Client: The target is the anti-sigma factor antagonist from Rathayibacter: MELSTEKIEPDIVVVRPVGRLDLSTAPEFEAVVLRAVTDGDLRIVIDLAGIEFLDSSGLGVLVACLKEARRAGGDLRVAAPAEQPAMVLELSNLDRLLGTAENVEDAYRV

The starting antibody Fv is: VH: QVQLVQSGAEVKKPGASVKVSCKAFGYTYKRSNSHWVRQAPGQGLEWVGWINPKRGAANYAQKFQGRVTMTRDTSISTAYMELSRLRSDDTAVYYCARVSGYYVGFDIWGQGTMVTVSS VL: DIQMTQSPSSVSASVGDRVTIACRASESIGFIINWYQQRPGKAPQLLIYAEDLLASGVPSRFSGSGSGTDFTLTINSLQPEDFATYYCQQELIITTTFGGGTKLEIK

Structure prediction before any mutation:
């Protein structure tokens, strides 16, 4: 899985996974996000634009990362889901928990 | 106040069908899946299935596949569960519940509907 | 399908005791563990969500923990009002499953 990180505004870090978020890729993804939390990056956005497939394992790791971000006093939100991830988020009712936004720059906008 | 109100108790004979309703109050109905969970007397909780109110898509536990149908009427914020070809071991309290938008898990439950199946 | 095995099926304890209830999932992938309390004649109430987070209004004597496939609910300093049945639940995208329940009886 290809992963990149980028600061886009003060206190907002974007994580950009590419490919699939499933059982085989979840550990690598989790490690990157939790390292950002450990480094003190407290407002995290997962850019789902590059994710073509999201299943229950991928959703589980997103919730686990959200939980760890909140324990550190921060938050985690998702943005820009493609068609399949958007449907999975909606049918699972996790789109509201994960603060799903249409684009990355709107994830923390009031 | 957020609540789920279910239809009243039902007594049915084996082979009949039952349809239980669950009306939502105090929240945006289309945003939360409705789940159905049953509990036979003296027994544990058994998940029956869910329905997504916005899309109308449903998914059922394998045990109930082919005998349960879940529907909704979004204009009156009401979910329905219909169970057909009833048998005595379908005797249970049937609960509806919503998925929490904040917590995950089922944060609001209906009061339950007793369905008794006896010959 | 994921199976949830809950143990013990019943436990008797005294006020002030520490009680631990176990829940084991048949698989370790992609799921959320919640716990419910059900008092006799009442609907279940959400107690703990996402493994270890307390639902609103739940006393701090309740805690959850776990790793992999093994999860626990702990009640520190048991109170008379804690007489109830406790259920674990795995919550997946497509399906959900409850454990068999643990009846907590106060001596």
């Amino acid at each position: 899985m290809e992963l990149s990180t980028e600061k886009i505004e003060p206190d907002i870090v974007v994580v950009r996974p590419v490919g699939r978020l499933d059982l085989s890729t979840a550990p690598e993804f989790e490690a990157v996000v939790l390292r950002a939390v450990t480094d003190g990056d407290l407002r995290i956005v997962i850019d789902l634009a590059g994710i073509e497939f999201l299943d229950s394992s991928g959703l589980g790791v997103l919730v686990a990362c959200l939980k760890e971000a909140r324990r550190a006093g921060g938050d985690l939100r998702v943005a820009a889901p493609a068609e399949q991830p958007a449907m999975v988020l909606e049918l699972s009712n996790l789109d509201r928990l994960l603060g799903t936004a249409e684009n990355v720059e709107d994830a923390y906008r009031v | 106040q957020v609540q789920l109100v279910q239809s009243g108790a039902e007594v049915k004979k084996p082979g009949a069908s039952v349809k239980v309703s669950c009306k939502a109050f105090g929240y945006t109905y289309k945003r939360s899946n409705s789940h159905w969970v049953r509990q036979a007397p003296g027994q544990g909780l058994e998940w029956v299935g869910w329905i997504n109110p916005k899309r109308g898509a449903a998914n059922y536990a394998q045990k109930f596949q082919g005998r349960v149908t879940m529907t909704r009427d979004t204009s009156i914020s009401t979910a329905y569960m219909e169970l057909s070809r009833l048998r005595s071991d379908d005797t249970a309290v049937y609960y509806c519940a919503r998925v929490s938008g904040y917590y995950v898990g089922f944060d609001i439950w209906g009061q339950g509907t007793m369905v008794t199946v006896s010959s | 399908d994921i199976q949830m095995t809950q143990s013990p099926s019943s436990v008797s304890a005294s006020v002030g005791d520490r009680v631990t209830i176990a829940c084991r999932a048949s698989e370790s992938i992609g799921f959320i563990i919640n716990w419910y309390q059900q008092r006799p004649g009442k609907a279940p109430q959400l107690l703990i969500y996402a493994e270890d987070l307390l639902a609103s209004g739940v006393p701090s004597r309740f805690s959850g923990s776990g790793s992999g496939t093994d999860f626990t609910l702990t009640i520190n300093s048991l109170q008379p009002e804690d007489f109830a049945t406790y259920y674990c639940q795995q919550e997946l995208i497509i399906t959900t499953t409850f454990g068999g329940g643990t009846k907590l009886e106060i001596k």

Consultant: All the structures and binding effects here are computed predictions, not measurements.

Client: Numbering sequentially along the heavy chain (HC) and light chain (LC), what happens with tyrosine in place of HC Arg31, phenylalanine in place of HC Tyr102, serine in place of LC Ala50 and phenylalanine in place of LC Asp52?

Consultant: Predicted affinity falls sharply, so the starting design remains the baseline. Originally, HC Arg31 rests against target Arg96, and LC Asp52 forms a salt bridge with target Arg71. Removing that charge pair may hurt, but the variant has no reliable pose, and no substitution can be blamed alone.

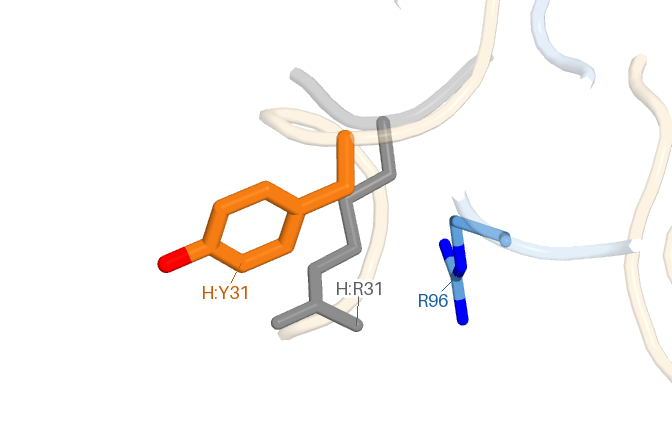
Tyrosine (orange) in place of HC Arg31 (gray), with target Arg96 (blue). These views use one predicted model apiece and draw its polar contacts as dashes; the text follows the consensus of the predictions, so the two can differ.

Client: What about just threonine in place of HC Tyr102?

Consultant: Predicted affinity is essentially unchanged, and the baseline stays. This CDR-H3 tyrosine only grazes target Arg70 and Leu97, and threonine still brushes the leucine, so the ring seems to contribute little.

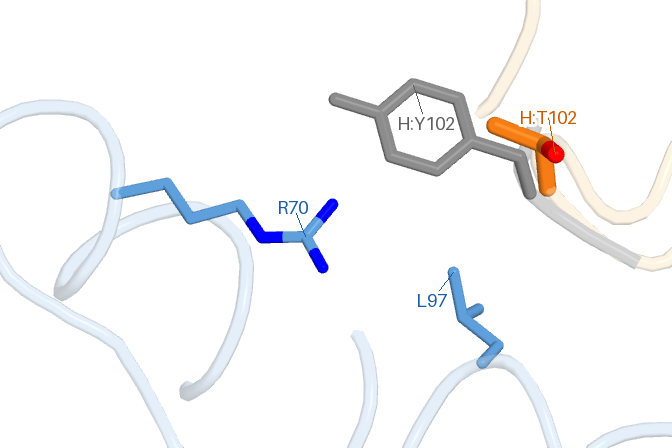
Threonine in place of HC Tyr102, with target Arg70 and Leu97.

Client: And lysine in place of HC Asn33, alanine in place of HC Gly101, leucine in place of LC Ile93 and glycine in place of LC Ile94?

Consultant: The modelled interface improves, making this the baseline. In CDR-H1, the asparagine's hydrogen bond to the target Leu91 backbone gives way to a salt bridge from lysine to target Glu90. In CDR-L3, LC Leu93 packs less widely than isoleucine but gains a backbone hydrogen bond to target Ser92, while LC Gly94 bonds backbone to backbone with target Leu91. The pose also shifts, and the credit belongs to the whole set.

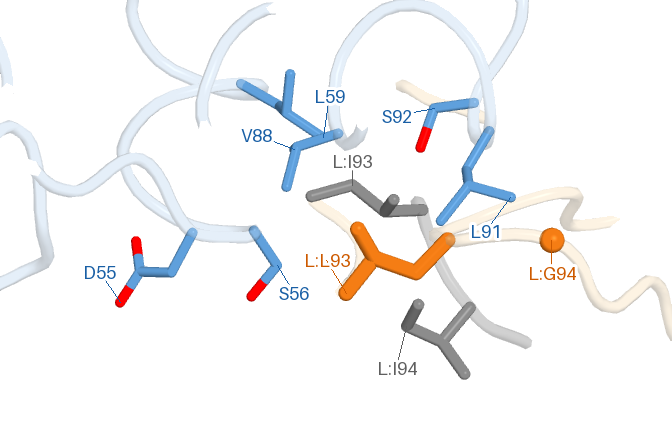
Leucine in place of LC Ile93 and glycine in place of LC Ile94, with target residues including Val88, Leu91 and Ser92.

Client: How about histidine in place of HC Lys33, leucine in place of LC Asp52 and serine in place of LC Leu93?

Consultant: That is a large predicted loss, and none is kept. No dependable pose emerges, but the substitutions remove the side chains that form salt bridges with target Glu90, Lys67 and Arg71 and pack against target Val88. Any of these could matter.

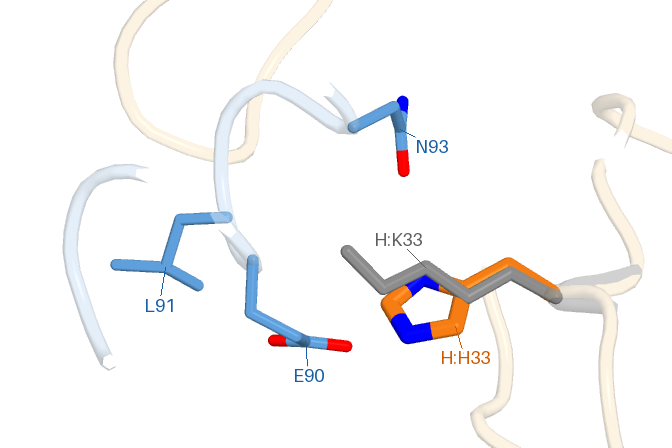
Histidine in place of HC Lys33, overlaid on the earlier pose with target Glu90, Leu91 and Asn93.

Client: What follows from lysine in place of HC Ala57, threonine in place of HC Tyr103 and glutamine in place of LC Leu92?

Consultant: Predicted affinity rises, and all three join the baseline. Their own contacts explain little: HC Lys57 finds no steady partner, HC Thr103 skims target Arg96 and Leu97, and LC Gln92 gives up the leucine's packing on target Ser56. The benefit may come from a shifted pose, in which HC Tyr102 hydrogen-bonds to target Arg77 and the backbone of target Arg96.

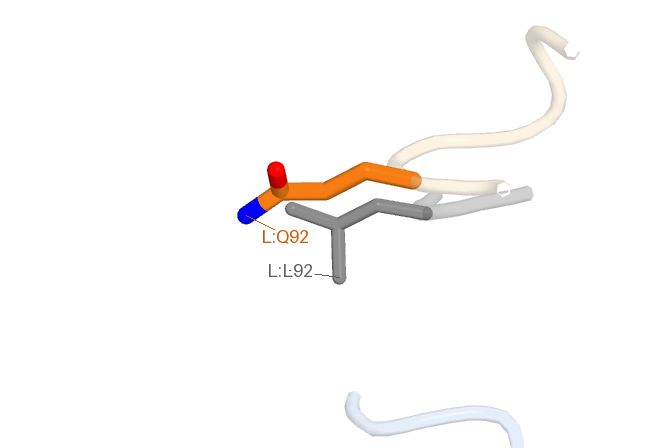
Glutamine in place of LC Leu92, with the earlier binder overlaid on the new pose and no target residue near enough to draw.

Client: Take glutamate in place of HC Tyr29, tryptophan in place of HC Ser32, and tyrosine in place of both LC Phe31 and LC Leu53.

Consultant: Together they are expected to reduce affinity greatly, so the baseline holds. There, HC Tyr29 lies against target Arg96, LC Leu53 against target Lys67, and LC Phe31 against target Gly60, Val63 and Leu94. A hydroxyl may suit that nonpolar patch poorly, or tryptophan may crowd the interface, but without a trustworthy pose these are guesses.

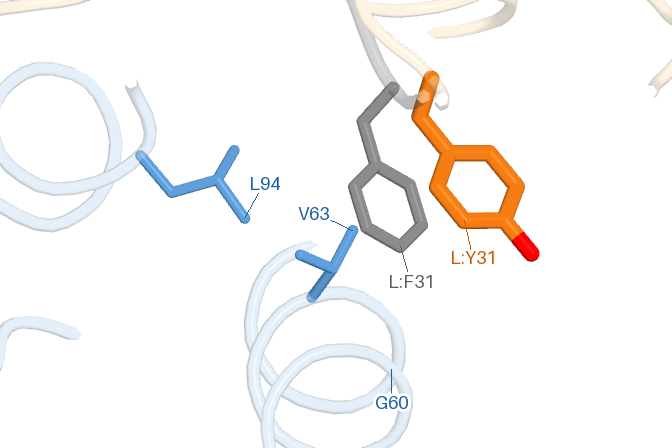
Tyrosine in place of LC Phe31, overlaid on the earlier pose with target Gly60, Val63 and Leu94.

Client: What of leucine in place of HC Val99, threonine in place of HC Tyr102, glycine in place of HC Thr103 and aspartate in place of LC Phe31?

Consultant: Predicted affinity drops steeply, and the variant is set aside. Its pose is uncertain. Putting a charge where phenylalanine covers nonpolar surface is a plausible cost, though disturbing HC Val99 against target Arg96 or loosening CDR-H3 with glycine could contribute.

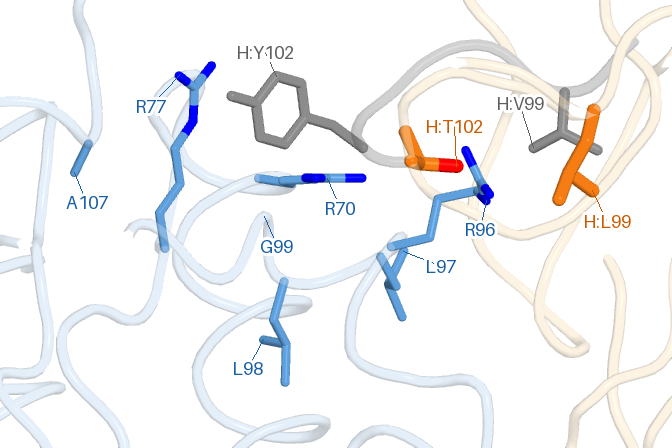
Threonine in place of HC Tyr102 and leucine in place of HC Val99, overlaid on the earlier pose with target residues including Arg70, Arg77 and Arg96.

Client: And threonine in place of HC Tyr102 alone, on this baseline?

Consultant: There is no clear predicted gain or loss, so tyrosine stays. Threonine loses the contacts with target Arg77, Arg96 and Gly99 but keeps the backbone hydrogen bond to target Arg70. A new salt bridge from LC Glu91 to target Arg96 may compensate. This substitution alone therefore doesn't explain the previous loss.

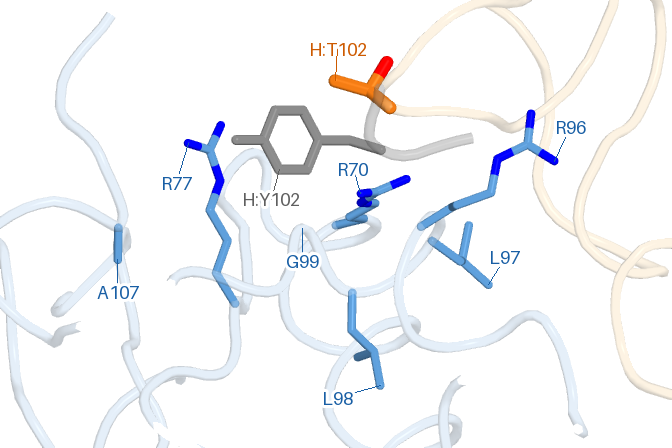
Threonine in place of HC Tyr102, with target residues including Arg70, Arg77, Arg96 and Gly99.

Client: What does aspartate in place of HC Tyr102 do?

Consultant: The modelled interface deteriorates, and tyrosine again stays. An acid might seem suited to the target's arginines, yet it merely grazes target Leu97. The pose shifts, and both this position and LC Tyr49 lose their hydrogen bonds to target Arg70. Since threonine is tolerated, the charge is a likelier cause than the missing ring.

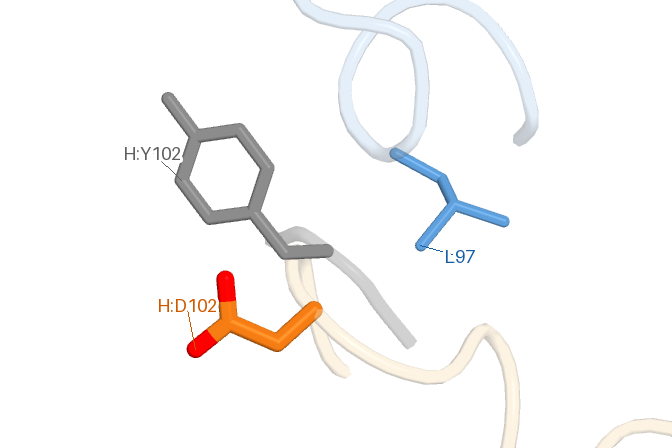
Aspartate in place of HC Tyr102, with target Leu97 and the earlier binder overlaid on the new pose.

Client: Consider asparagine in place of LC Phe31, leucine in place of LC Ile32 and arginine in place of LC Ala50.

Consultant: A large predicted loss leaves the baseline as it is. The variant cannot be placed reliably, so the cause is uncertain. Asparagine would cover the nonpolar patch poorly, and leucine could alter the packing on target Asn93. Arginine brings bulk and like charge to where the LC Ala50 backbone bonds to target Lys67.

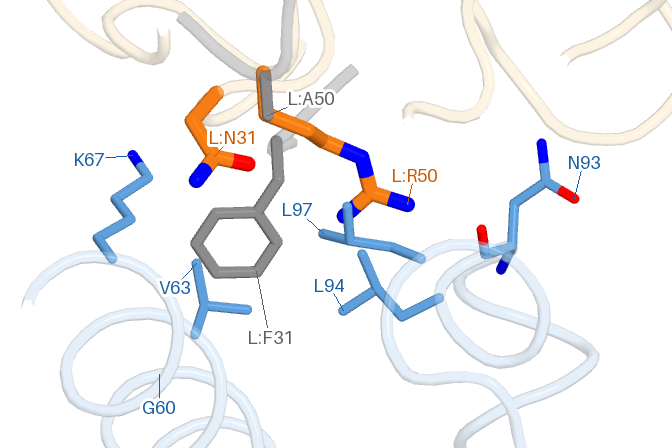
Asparagine in place of LC Phe31 and arginine in place of LC Ala50, overlaid on the earlier pose with target residues including Val63, Lys67 and Leu94.

Client: How does leucine in place of LC Gly30 fare?

Consultant: It is expected to enhance affinity and enters the baseline. Glycine makes no steady contact from this CDR-L1 position, whereas leucine reaches Ser92 on a target helix. That added packing probably helps, although other contacts rearrange too: LC Leu53 meets target Arg71, while HC Tyr102 stops packing against target Arg77.

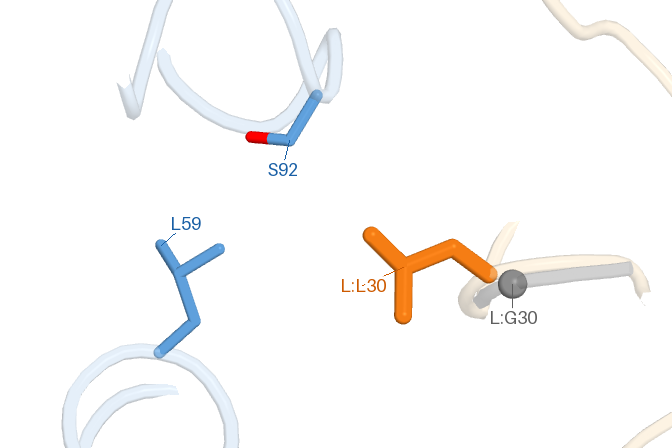
Leucine in place of LC Gly30, with target Leu59 and Ser92.

Client: And tyrosine in place of HC Arg55?

Consultant: Predicted affinity holds about level, and arginine is retained. Neither side chain steadily touches the target from this CDR-H2 position in the current pose, which probably explains the indifference.

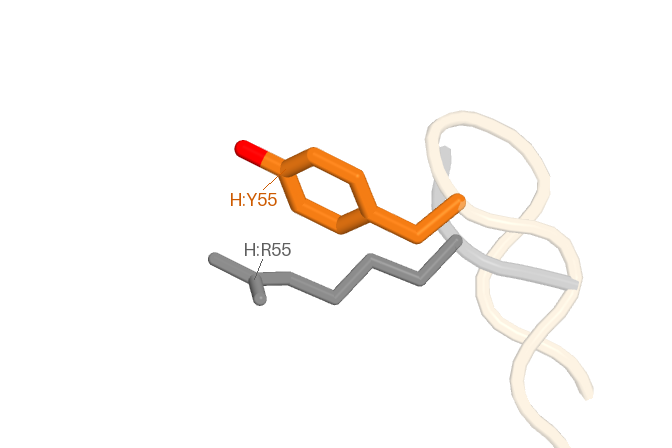
Tyrosine in place of HC Arg55, with no target residue near enough to draw.

Client: What about threonine in place of HC Val104?

Consultant: The modelled interface is about as good as before, so valine remains. Valine packs against target Arg96 and Leu97, and the similarly shaped threonine keeps the leucine contact. As the pose shifts, HC Tyr102 regains its packing on target Arg77 while LC Glu91 loses its salt bridge to target Arg96, perhaps an even trade.

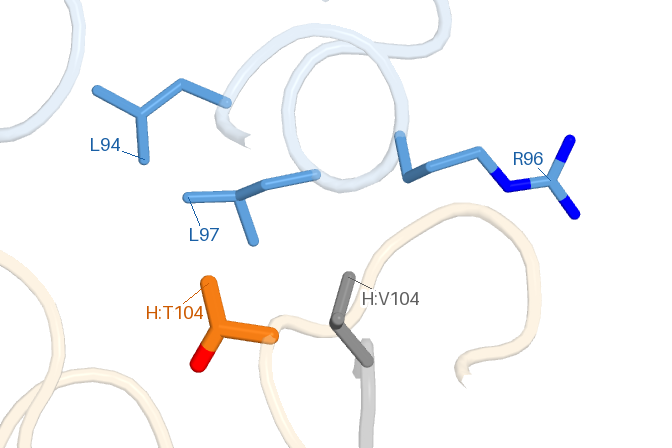
Threonine in place of HC Val104, with target Leu94, Arg96 and Leu97.

Client: What happens with glutamine in place of both HC Tyr102 and LC Asp52, methionine in place of LC Leu30 and tryptophan in place of LC Leu53?

Consultant: Predicted affinity falls a long way, and nothing carries forward. In a shifted pose, HC Gln102 keeps the backbone bond to target Arg70, LC Met30 meets target Ser57 and Gly60 instead of Ser92, and LC Trp53 holds target Arg71 but not Lys67. Neutral LC Gln52 loses the salt bridges to both those basic residues, a plausible cause that this variant doesn't isolate.

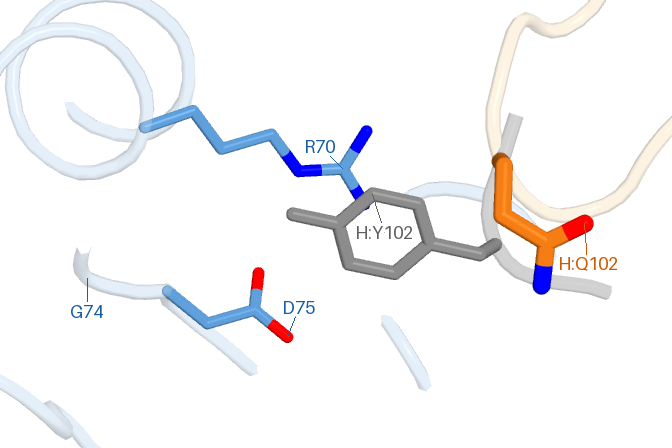
Glutamine in place of HC Tyr102, with target Arg70, Gly74 and Asp75.

Client: And phenylalanine in place of LC Asp52 by itself?

Consultant: The predicted loss is large, so aspartate stays. The ring packs against target Lys67 and Arg71, which sit a helical turn apart, but cannot pair with their charges. Packing apparently cannot replace those salt bridges, which fits the steep predicted loss in every variant lacking this CDR-L2 aspartate.

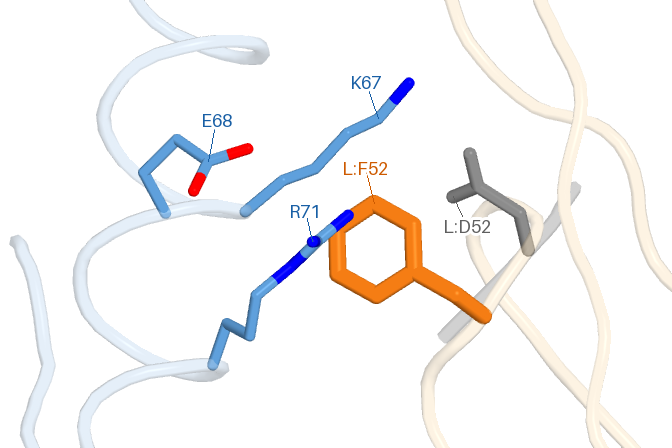
Phenylalanine in place of LC Asp52, with target Lys67, Glu68 and Arg71.

Client: Which design is best overall?

Consultant: The baseline that gains LC Leu30, with predicted affinity far above the start. It also carries HC Lys33, Lys57, Ala101 and Thr103, and LC Gln92, Leu93 and Gly94. Its interface is modelled with confidence, and its sequence is: VH: QVQLVQSGAEVKKPGASVKVSCKAFGYTYKRSKSHWVRQAPGQGLEWVGWINPKRGKANYAQKFQGRVTMTRDTSISTAYMELSRLRSDDTAVYYCARVSAYTVGFDIWGQGTMVTVSS VL: DIQMTQSPSSVSASVGDRVTIACRASESILFIINWYQQRPGKAPQLLIYAEDLLASGVPSRFSGSGSGTDFTLTINSLQPEDFATYYCQQEQLGTTTFGGGTKLEIK

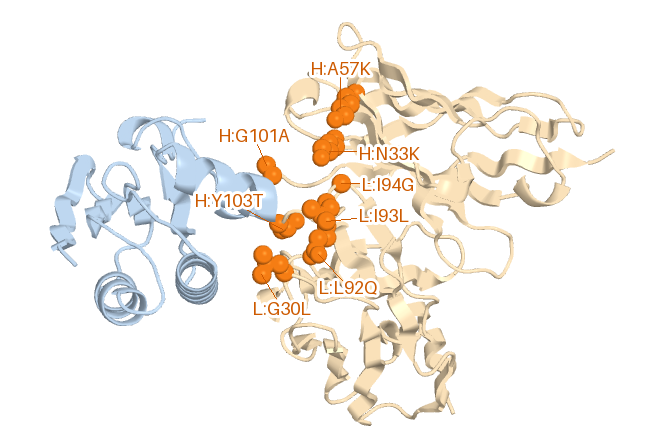
The whole final complex, with the target pale blue, the binder pale orange and side chains that differ from the start as orange spheres.

Client: So what does this target want from a binder?

Consultant: The predictions favor acids facing its basic helical surface, above all LC Asp52 against target Lys67 and Arg71. LC Glu51 also pairs with target Lys67, and LC Glu91 with target Arg96.

They favor nonpolar packing alongside: LC Leu30 on target Ser92, LC Phe31 on target Val63 and Leu94, and LC Tyr49 and HC Val104 on target Leu97. The case for LC Phe31 is less direct than for LC Leu30, because it is only ever replaced alongside other substitutions.

HC Tyr102 bonds to target Arg70 through its backbone and, like HC Val104, tolerates threonine. The predictions argue against aspartate in place of HC Tyr102, tentatively against polar replacements for LC Phe31, and most firmly against removing the charge of LC Asp52.